Nanobody design against a multi-ubiquitin domain-containing protein

The target was a multi-ubiquitin domain-containing protein: MSRSSLPPVAALLDRGKTMAEKHESKLIINKKEYEWPQRVITGTEIKVLANSPADWVVNEIVPGPGGDPEISNDQKVDLDQQSEPKGIKRFTTRKATTSPGAA

The starting nanobody, numbered sequentially along the chain, was: QVQLVESGGRLVQTGGSLRLSCAASGDTLSDYTNGWFRQAPGKEREFVAAISEDDGNEYYADSVAGRFTISRDNAKNTVALQMNSLKPEDTAIYYCAARDQENPRRGFDYWGQGTQVTVSS

Predicted structure:
């Protein structure tokens, strides 16, 4: 059985240590580029990278009408699938509004 | 460069509890975001929990929220994962990881070798 996803041999042999390296994906949060060690990221993990409080809101910036969808804490986003032709998915994190109290 | 060694993984029964520990050397863990990830056979590694530098934020995957607690002991330079109400689905190799805040655009760059947790029915 051949597996093309095995870690690079050099990374496994560096200094005699085993490094649990895997896929590294890229994303943009609050206009800054980040690397994530997996293909999939959740809203909570986006907040970890951005050092945003756990109760903040994550949105994915998408082109076109309809606004930027909210990414919930457990919602999985595939960083290798493109939401636009150029590839890197973009997100914001921000403090939640108090809008629900207006009703 | 920080070096991480996990310990505490073992076989436990469903409903049981287990505490994992991650000891760091070569640098101070409180200067890092520290995390726990896990990988079950045949699955991608997944996020479990993290604690930001200076203990500002704690984060949990929804599948473990309310059952697991991450903590850091700065005097011992360790991070721990208290796992309660364990389920067979929690069976995995658990990895300690650290993310250097001086390079905030990189994810977790430092990883331990993992510790096996097995939860039997």

Every structure and outcome described here was computed, and none was measured.

Round 1 put tyrosine in place of Arg105 and tryptophan in place of Phe108, both in the binder's CDR3. In the prediction, this variant seemed to bind far less strongly than the parent, the best design so far, and was dropped. Arg105 had rested against target Glu33 and shared a backbone hydrogen bond with target Glu35, while Phe108 had lain against target Trp36 and Val48. The variant could not be placed reliably on the target. Larger rings may have crowded the site, but neither edit was tested alone.

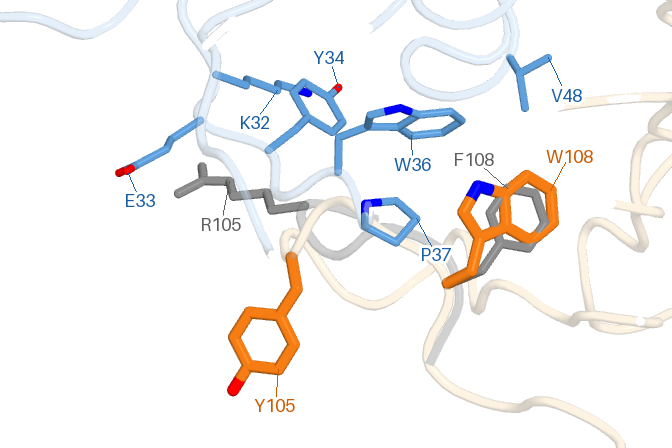
Tyrosine in place of Arg105 and tryptophan in place of Phe108, overlaid on the parent's pose, with old side chains gray, new ones orange, and target Lys32, Glu33, Tyr34, Trp36 and Val48 blue. Dashes in these pictures mark polar contacts in a single prediction; some don't hold up in repeat predictions, and the text doesn't count them.

Round 2 put leucine in place of Arg99 in CDR3. Against the target, this form was predicted to perform worse than the parent, and it was set aside. Leucine still leaned on target Leu49, but had no polar group to reproduce arginine's hydrogen bond to that residue's backbone. The backbone bond between binder Gly107 and target Glu35 also disappeared. These losses may have cost binding because nothing made up for them.

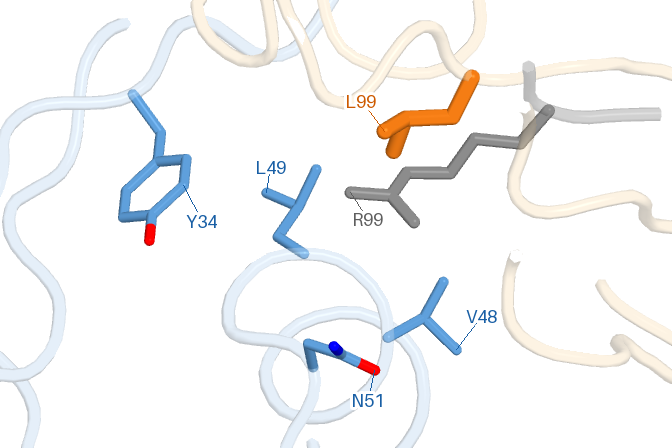
Leucine in place of Arg99, with target Tyr34, Val48, Leu49 and Asn51.

Round 3 put glutamate in place of Asp55 in CDR2 and lysine in place of Pro104 in CDR3. As computed, the pair appeared roughly neutral for binding, and the parent was retained. Neither acid at position 55 held a lasting contact, and lysine only grazed target Tyr34 and Leu49, as proline had. Both positions probably lay too far toward the edge of the interface for these edits to matter.

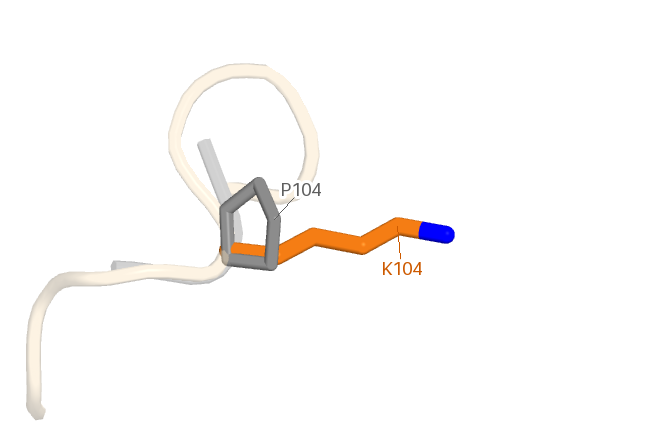
Lysine in place of Pro104, with no target residue near enough to draw.

Round 4 put leucine in place of Glu58 and glycine in place of Tyr59, both in CDR2. This binder was expected to bind far less avidly than the parent and was discarded. Position 58 brushed target Ala54 before and after. Tyr59, however, had nestled against target Thr44, Lys47, Val48 and Ala54 and hydrogen-bonded to the backbone of Ser52, whereas glycine only skimmed Thr44 and Val48.

The binder also shifted. Its Arg105 and Gly107 lost their backbone bonds to target Glu35, and the salt bridge to that residue passed from binder Arg106 to Arg105. Removal of the broad tyrosine ring was the likelier cause, though the paired edits left that unproven.

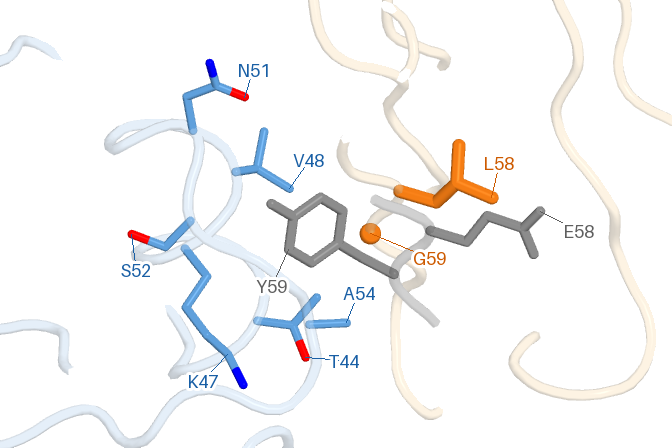
Glycine in place of Tyr59 and leucine in place of Glu58, with target Thr44, Lys47, Val48, Ser52 and Ala54.

Round 5 put alanine in place of Phe108 in CDR3. Carrying this edit, the binder was predicted to attach far less firmly, so the parent stood. No dependable pose emerged. A methyl group cannot cover the nonpolar surface that the ring had met on target Trp36 and Val48, which suggested that Phe108 anchored the loop there.

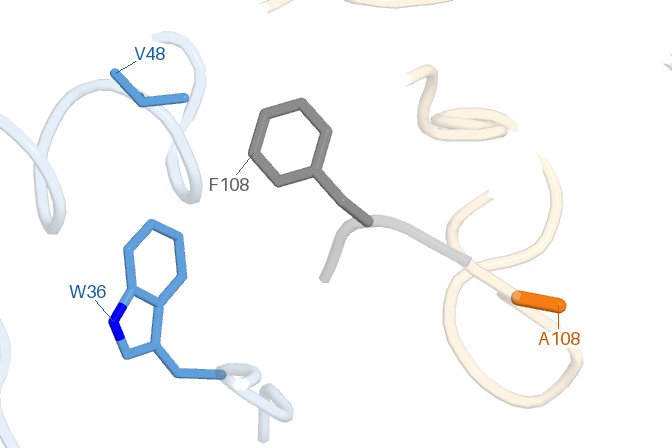
Alanine in place of Phe108, overlaid on the parent's pose, with target Trp36 and Val48.

Round 6 put glycine in place of Arg105 in CDR3. The model expected binding to fall sharply, and the edit was not kept. Arginine had supplied a contact with target Glu33 and a backbone bond with target Glu35, and without it the binder's placement became uncertain. Glycine can form the same backbone bond in principle, but its flexibility may have let the loop stray from the shape that the bond required.

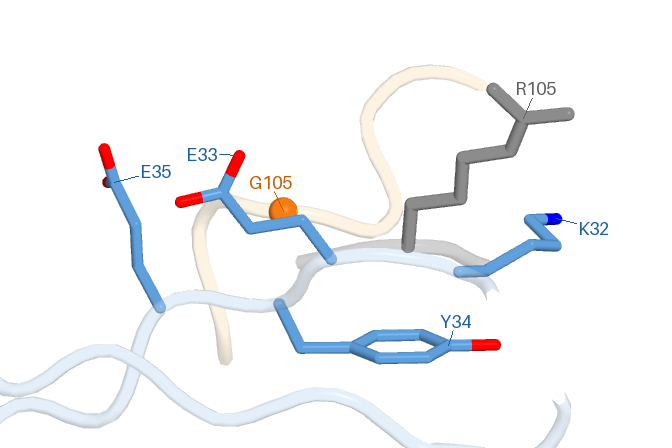
Glycine in place of Arg105, with target Lys32, Glu33, Tyr34 and Glu35.

Round 7 put glycine in place of Glu58 in CDR2. As modelled, the variant seemed to bind less strongly than the parent and was dropped. Both residues made only glancing contact with target Ala54, and binder Arg99 even gained a hydrogen bond to target Asn51, so the contacts did not explain the decline. A looser backbone next to binder Tyr59 was one possibility.

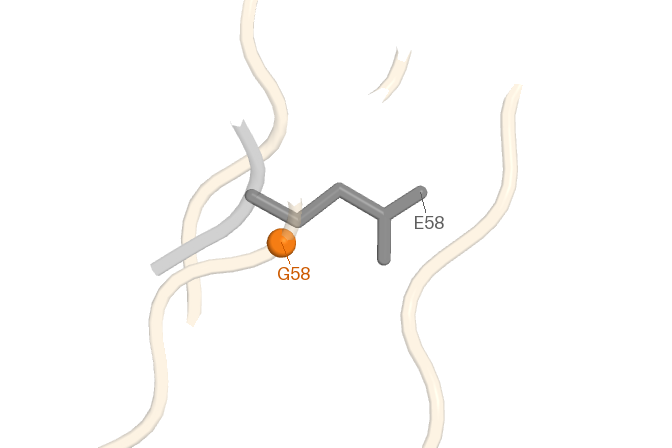
Glycine in place of Glu58, with no target residue within drawing range.

Round 8 put aspartate in place of Thr33 in CDR1 and glutamine in place of Gly107 in CDR3. This form was computed to perform far worse against the target than the parent, which stayed. Thr33 had lightly touched target Val48, and Gly107 had bonded backbone to backbone with target Glu35. The variant gave no trustworthy pose. A charge beside nonpolar Val48 could have been unfavorable, as could a side chain where the loop ran close to the target, but the effects could not be separated.

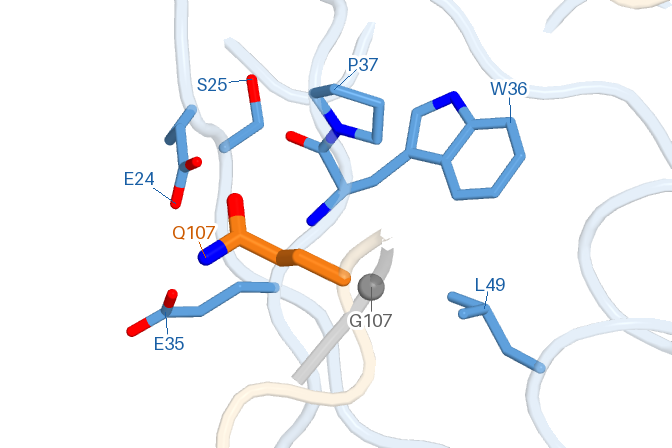
Glutamine in place of Gly107, overlaid on the parent's pose, with target Glu24, Glu35, Trp36, Pro37 and Leu49.

Round 9 put isoleucine in place of Arg99 and alanine in place of Asp109, both in CDR3. By the computation, the pair appeared to boost binding, and the variant became the parent. Isoleucine stayed against target Leu49 without arginine's hydrogen bond. Asp109 had sat near the like charge of target Glu24, whereas alanine was uncharged and just reached target Met19. The pose moved, binder Glu53 gained a hydrogen bond to target Asn51, and binder Gly107 lost its backbone bond to target Glu35.

Leucine at position 99 had given up the same bonds in round 2 and fared worse, so relief of charge repulsion at 109 was a plausible source of the gain. Isoleucine might also have fitted better than leucine, and neither edit could be credited alone.

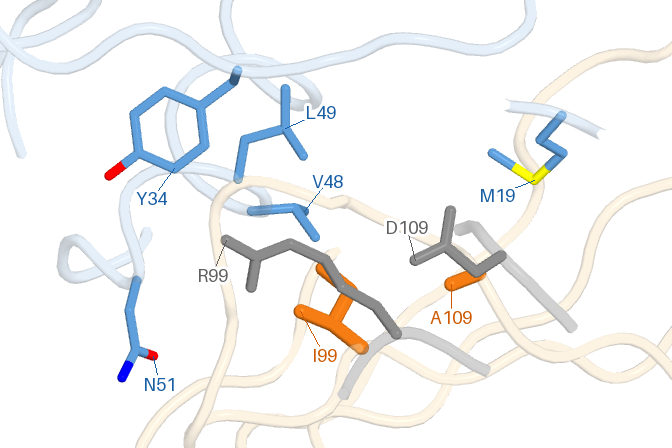
Isoleucine in place of Arg99 and alanine in place of Asp109, with target Met19, Tyr34, Val48, Leu49 and Asn51.

Round 10 put tyrosine in place of Thr33 in CDR1 and asparagine in place of Phe108 in CDR3. The resulting binder was expected to bind far less avidly than the new parent and was not pursued. Thr33 had only skirted target Val48 and Asn51, while Phe108 had still covered target Trp36 and Val48. The variant had no reliable placement. A small polar amide probably suited that hydrophobic patch poorly, though added bulk at 33 may have contributed.

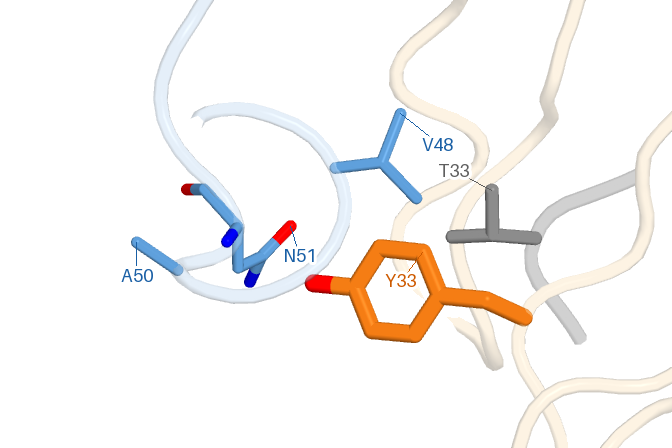
Tyrosine in place of Thr33, with target Val48, Ala50 and Asn51.

Round 11 put lysine in place of Tyr59 in CDR2. With this edit, the binder was predicted to attach far less firmly, and the parent was kept. Lysine reached the same target residues, Thr44, Lys47, Val48 and Ala54, and preserved the bond to the backbone of Ser52. The pose shifted, and binder Asp54 gained a hydrogen bond to target Asn51. The contacts alone did not account for so large a loss. A flexible chain may have filled the site less well than a flat ring, while bringing a positive charge near target Lys47.

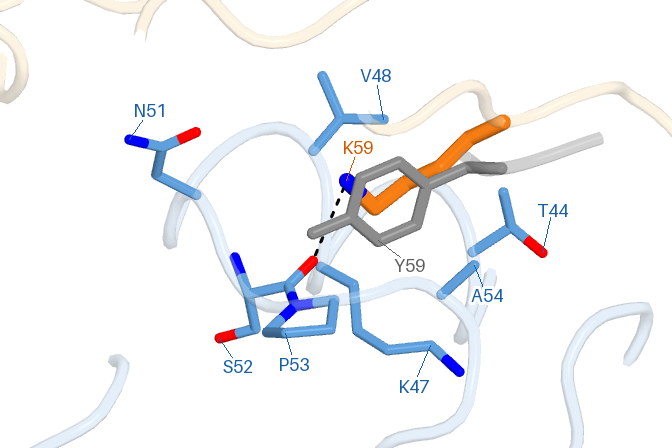
Lysine in place of Tyr59, with target Thr44, Lys47, Val48, Ser52 and Ala54.

Round 12 put tyrosine in place of Arg106 and leucine in place of Phe108, both in CDR3. The model expected binding to fall steeply, and neither edit was carried forward. In this parent Arg106 had made only faint contact with target Glu35, while Phe108 had pressed on target Trp36 and Val48. The variant's pose was too uncertain to read. Hydrophobicity without a ring may have been insufficient at 108, but losing a positive charge near Glu35 could also have mattered.

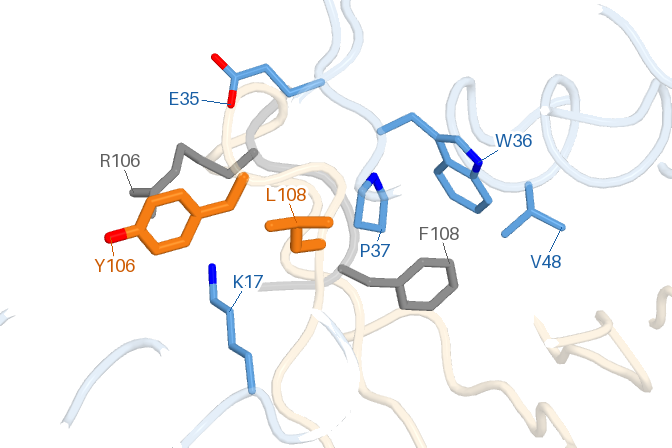
Leucine in place of Phe108 and tyrosine in place of Arg106, with target Lys17, Glu35, Trp36, Pro37 and Val48.

Round 13 put threonine in place of Phe108 in CDR3. In the model, this variant seemed to bind less strongly than the parent, and it was set aside. Threonine left target Trp36 and Val48 and merely brushed Glu35. The binder settled differently, with its Asn57 bonding to target Asn51 and its Arg106 meeting target Lys32 and the backbone of Glu33. In exchange, binder Arg45 lost a backbone hydrogen bond with target Gln38, binder Glu53 lost its bond to target Asn51, and binder Tyr59 came away from target Thr44. The new contacts apparently did not compensate for the missing ring.

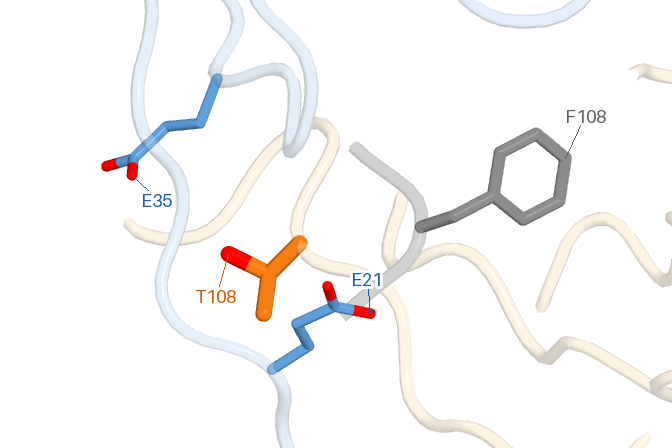
Threonine in place of Phe108, with the parent overlaid on the new pose and target Glu21 and Glu35 drawn.

Round 14 put arginine in place of Tyr59 in CDR2 and glutamate in place of Phe108 in CDR3. Against the target, this form was predicted to perform far worse than the parent, and it was discarded. Both rings had rested on target Val48, with Tyr59 extending to Thr44, Lys47 and Ala54, and Phe108 to Trp36. No credible pose remained. Charged groups are costly to remove from water, so both replacements were probably ill suited to this surface.

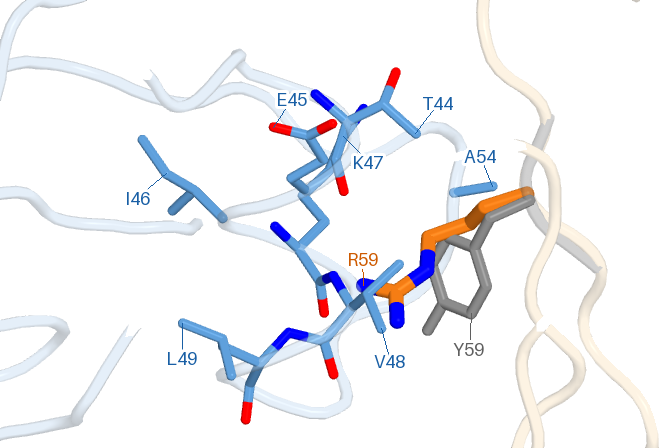
Arginine in place of Tyr59, overlaid on the parent's pose, with target Thr44, Glu45, Lys47, Val48 and Ala54.

Round 15 put arginine in place of Glu102 in CDR3. As computed, the edit appeared to boost binding, and the variant became the parent. Neither side chain held a persistent contact with the target, so direct contacts offered no explanation. The charge reversal may have improved longer-range attraction to acidic target residues such as Glu33 and Glu35, or altered the loop's preferred shape.

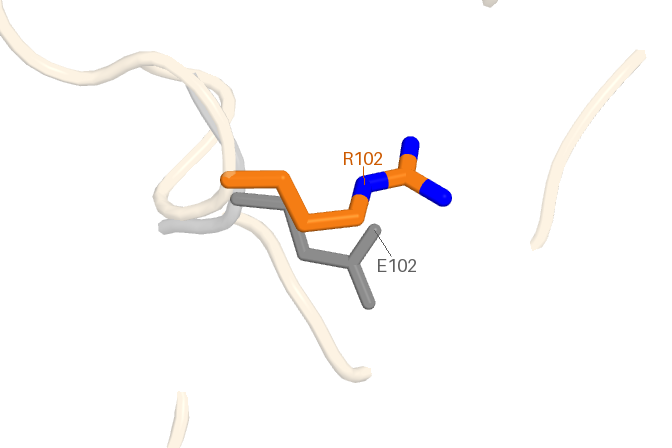
Arginine in place of Glu102, with no target residue close enough to show.

Round 16 put asparagine in place of Arg105 in CDR3. This binder was expected to bind about as avidly as the parent, which was retained. Asparagine gave up arginine's contacts with target Lys32 and Tyr34 but kept the backbone bond with target Glu35. Taken with the glycine edit on an earlier parent, this suggested that backbone geometry mattered more at 105 than side-chain length or charge.

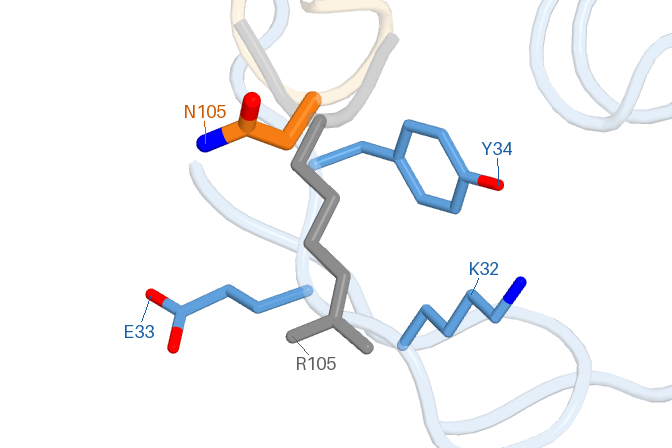
Asparagine in place of Arg105, with target Lys32, Glu33 and Tyr34.

The best design overall came from round 15 and carried isoleucine in place of Arg99, arginine in place of Glu102 and alanine in place of Asp109. It was predicted to bind far better than the starting nanobody, and its interface was modelled with confidence.

Its sequence was: QVQLVESGGRLVQTGGSLRLSCAASGDTLSDYTNGWFRQAPGKEREFVAAISEDDGNEYYADSVAGRFTISRDNAKNTVALQMNSLKPEDTAIYYCAAIDQRNPRRGFAYWGQGTQVTVSS

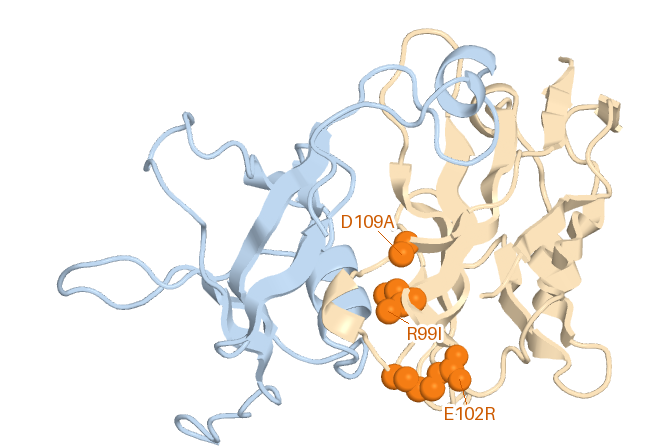
The whole final complex, with the target pale blue, the binder pale orange and the side chains that differ from the start as orange spheres.

Overall, the predictions favored aromatic side chains meeting around target Val48. Binder Phe108 also covered target Trp36, and binder Tyr59 spanned target Thr44, Lys47 and Ala54 while bonding to the backbone of Ser52. Every variant that replaced either ring fared worse, although several carried a second edit. Position 105 appeared to need a residue that preserved the backbone bond with target Glu35, as arginine and asparagine both did. In the best design, binder Arg106 added a salt bridge to Glu35, and binder Ile99 gave target Leu49 a nonpolar partner.

Unedited binder residues completed the modelled interface, so their preferences remained untested. Phe37 met target Trp36, Phe47 and Ala50 met target Val48, and Trp111 met target Met19. Binder Arg45 and Glu53 hydrogen-bonded to target Gln38 and Asn51, respectively, while binder Asp62 remained near the like charge of target Asp74.

The predictions also leaned toward a less acidic CDR3, since both gains removed a carboxylate from it, though only the edit at 102 was isolated. They disfavored glycine at 58 or 105, leucine alone at 99, and aspartate at 33 combined with glutamine at 107. Most consistently, they favored keeping tyrosine at 59 and phenylalanine at 108, and avoiding small or charged side chains at either position.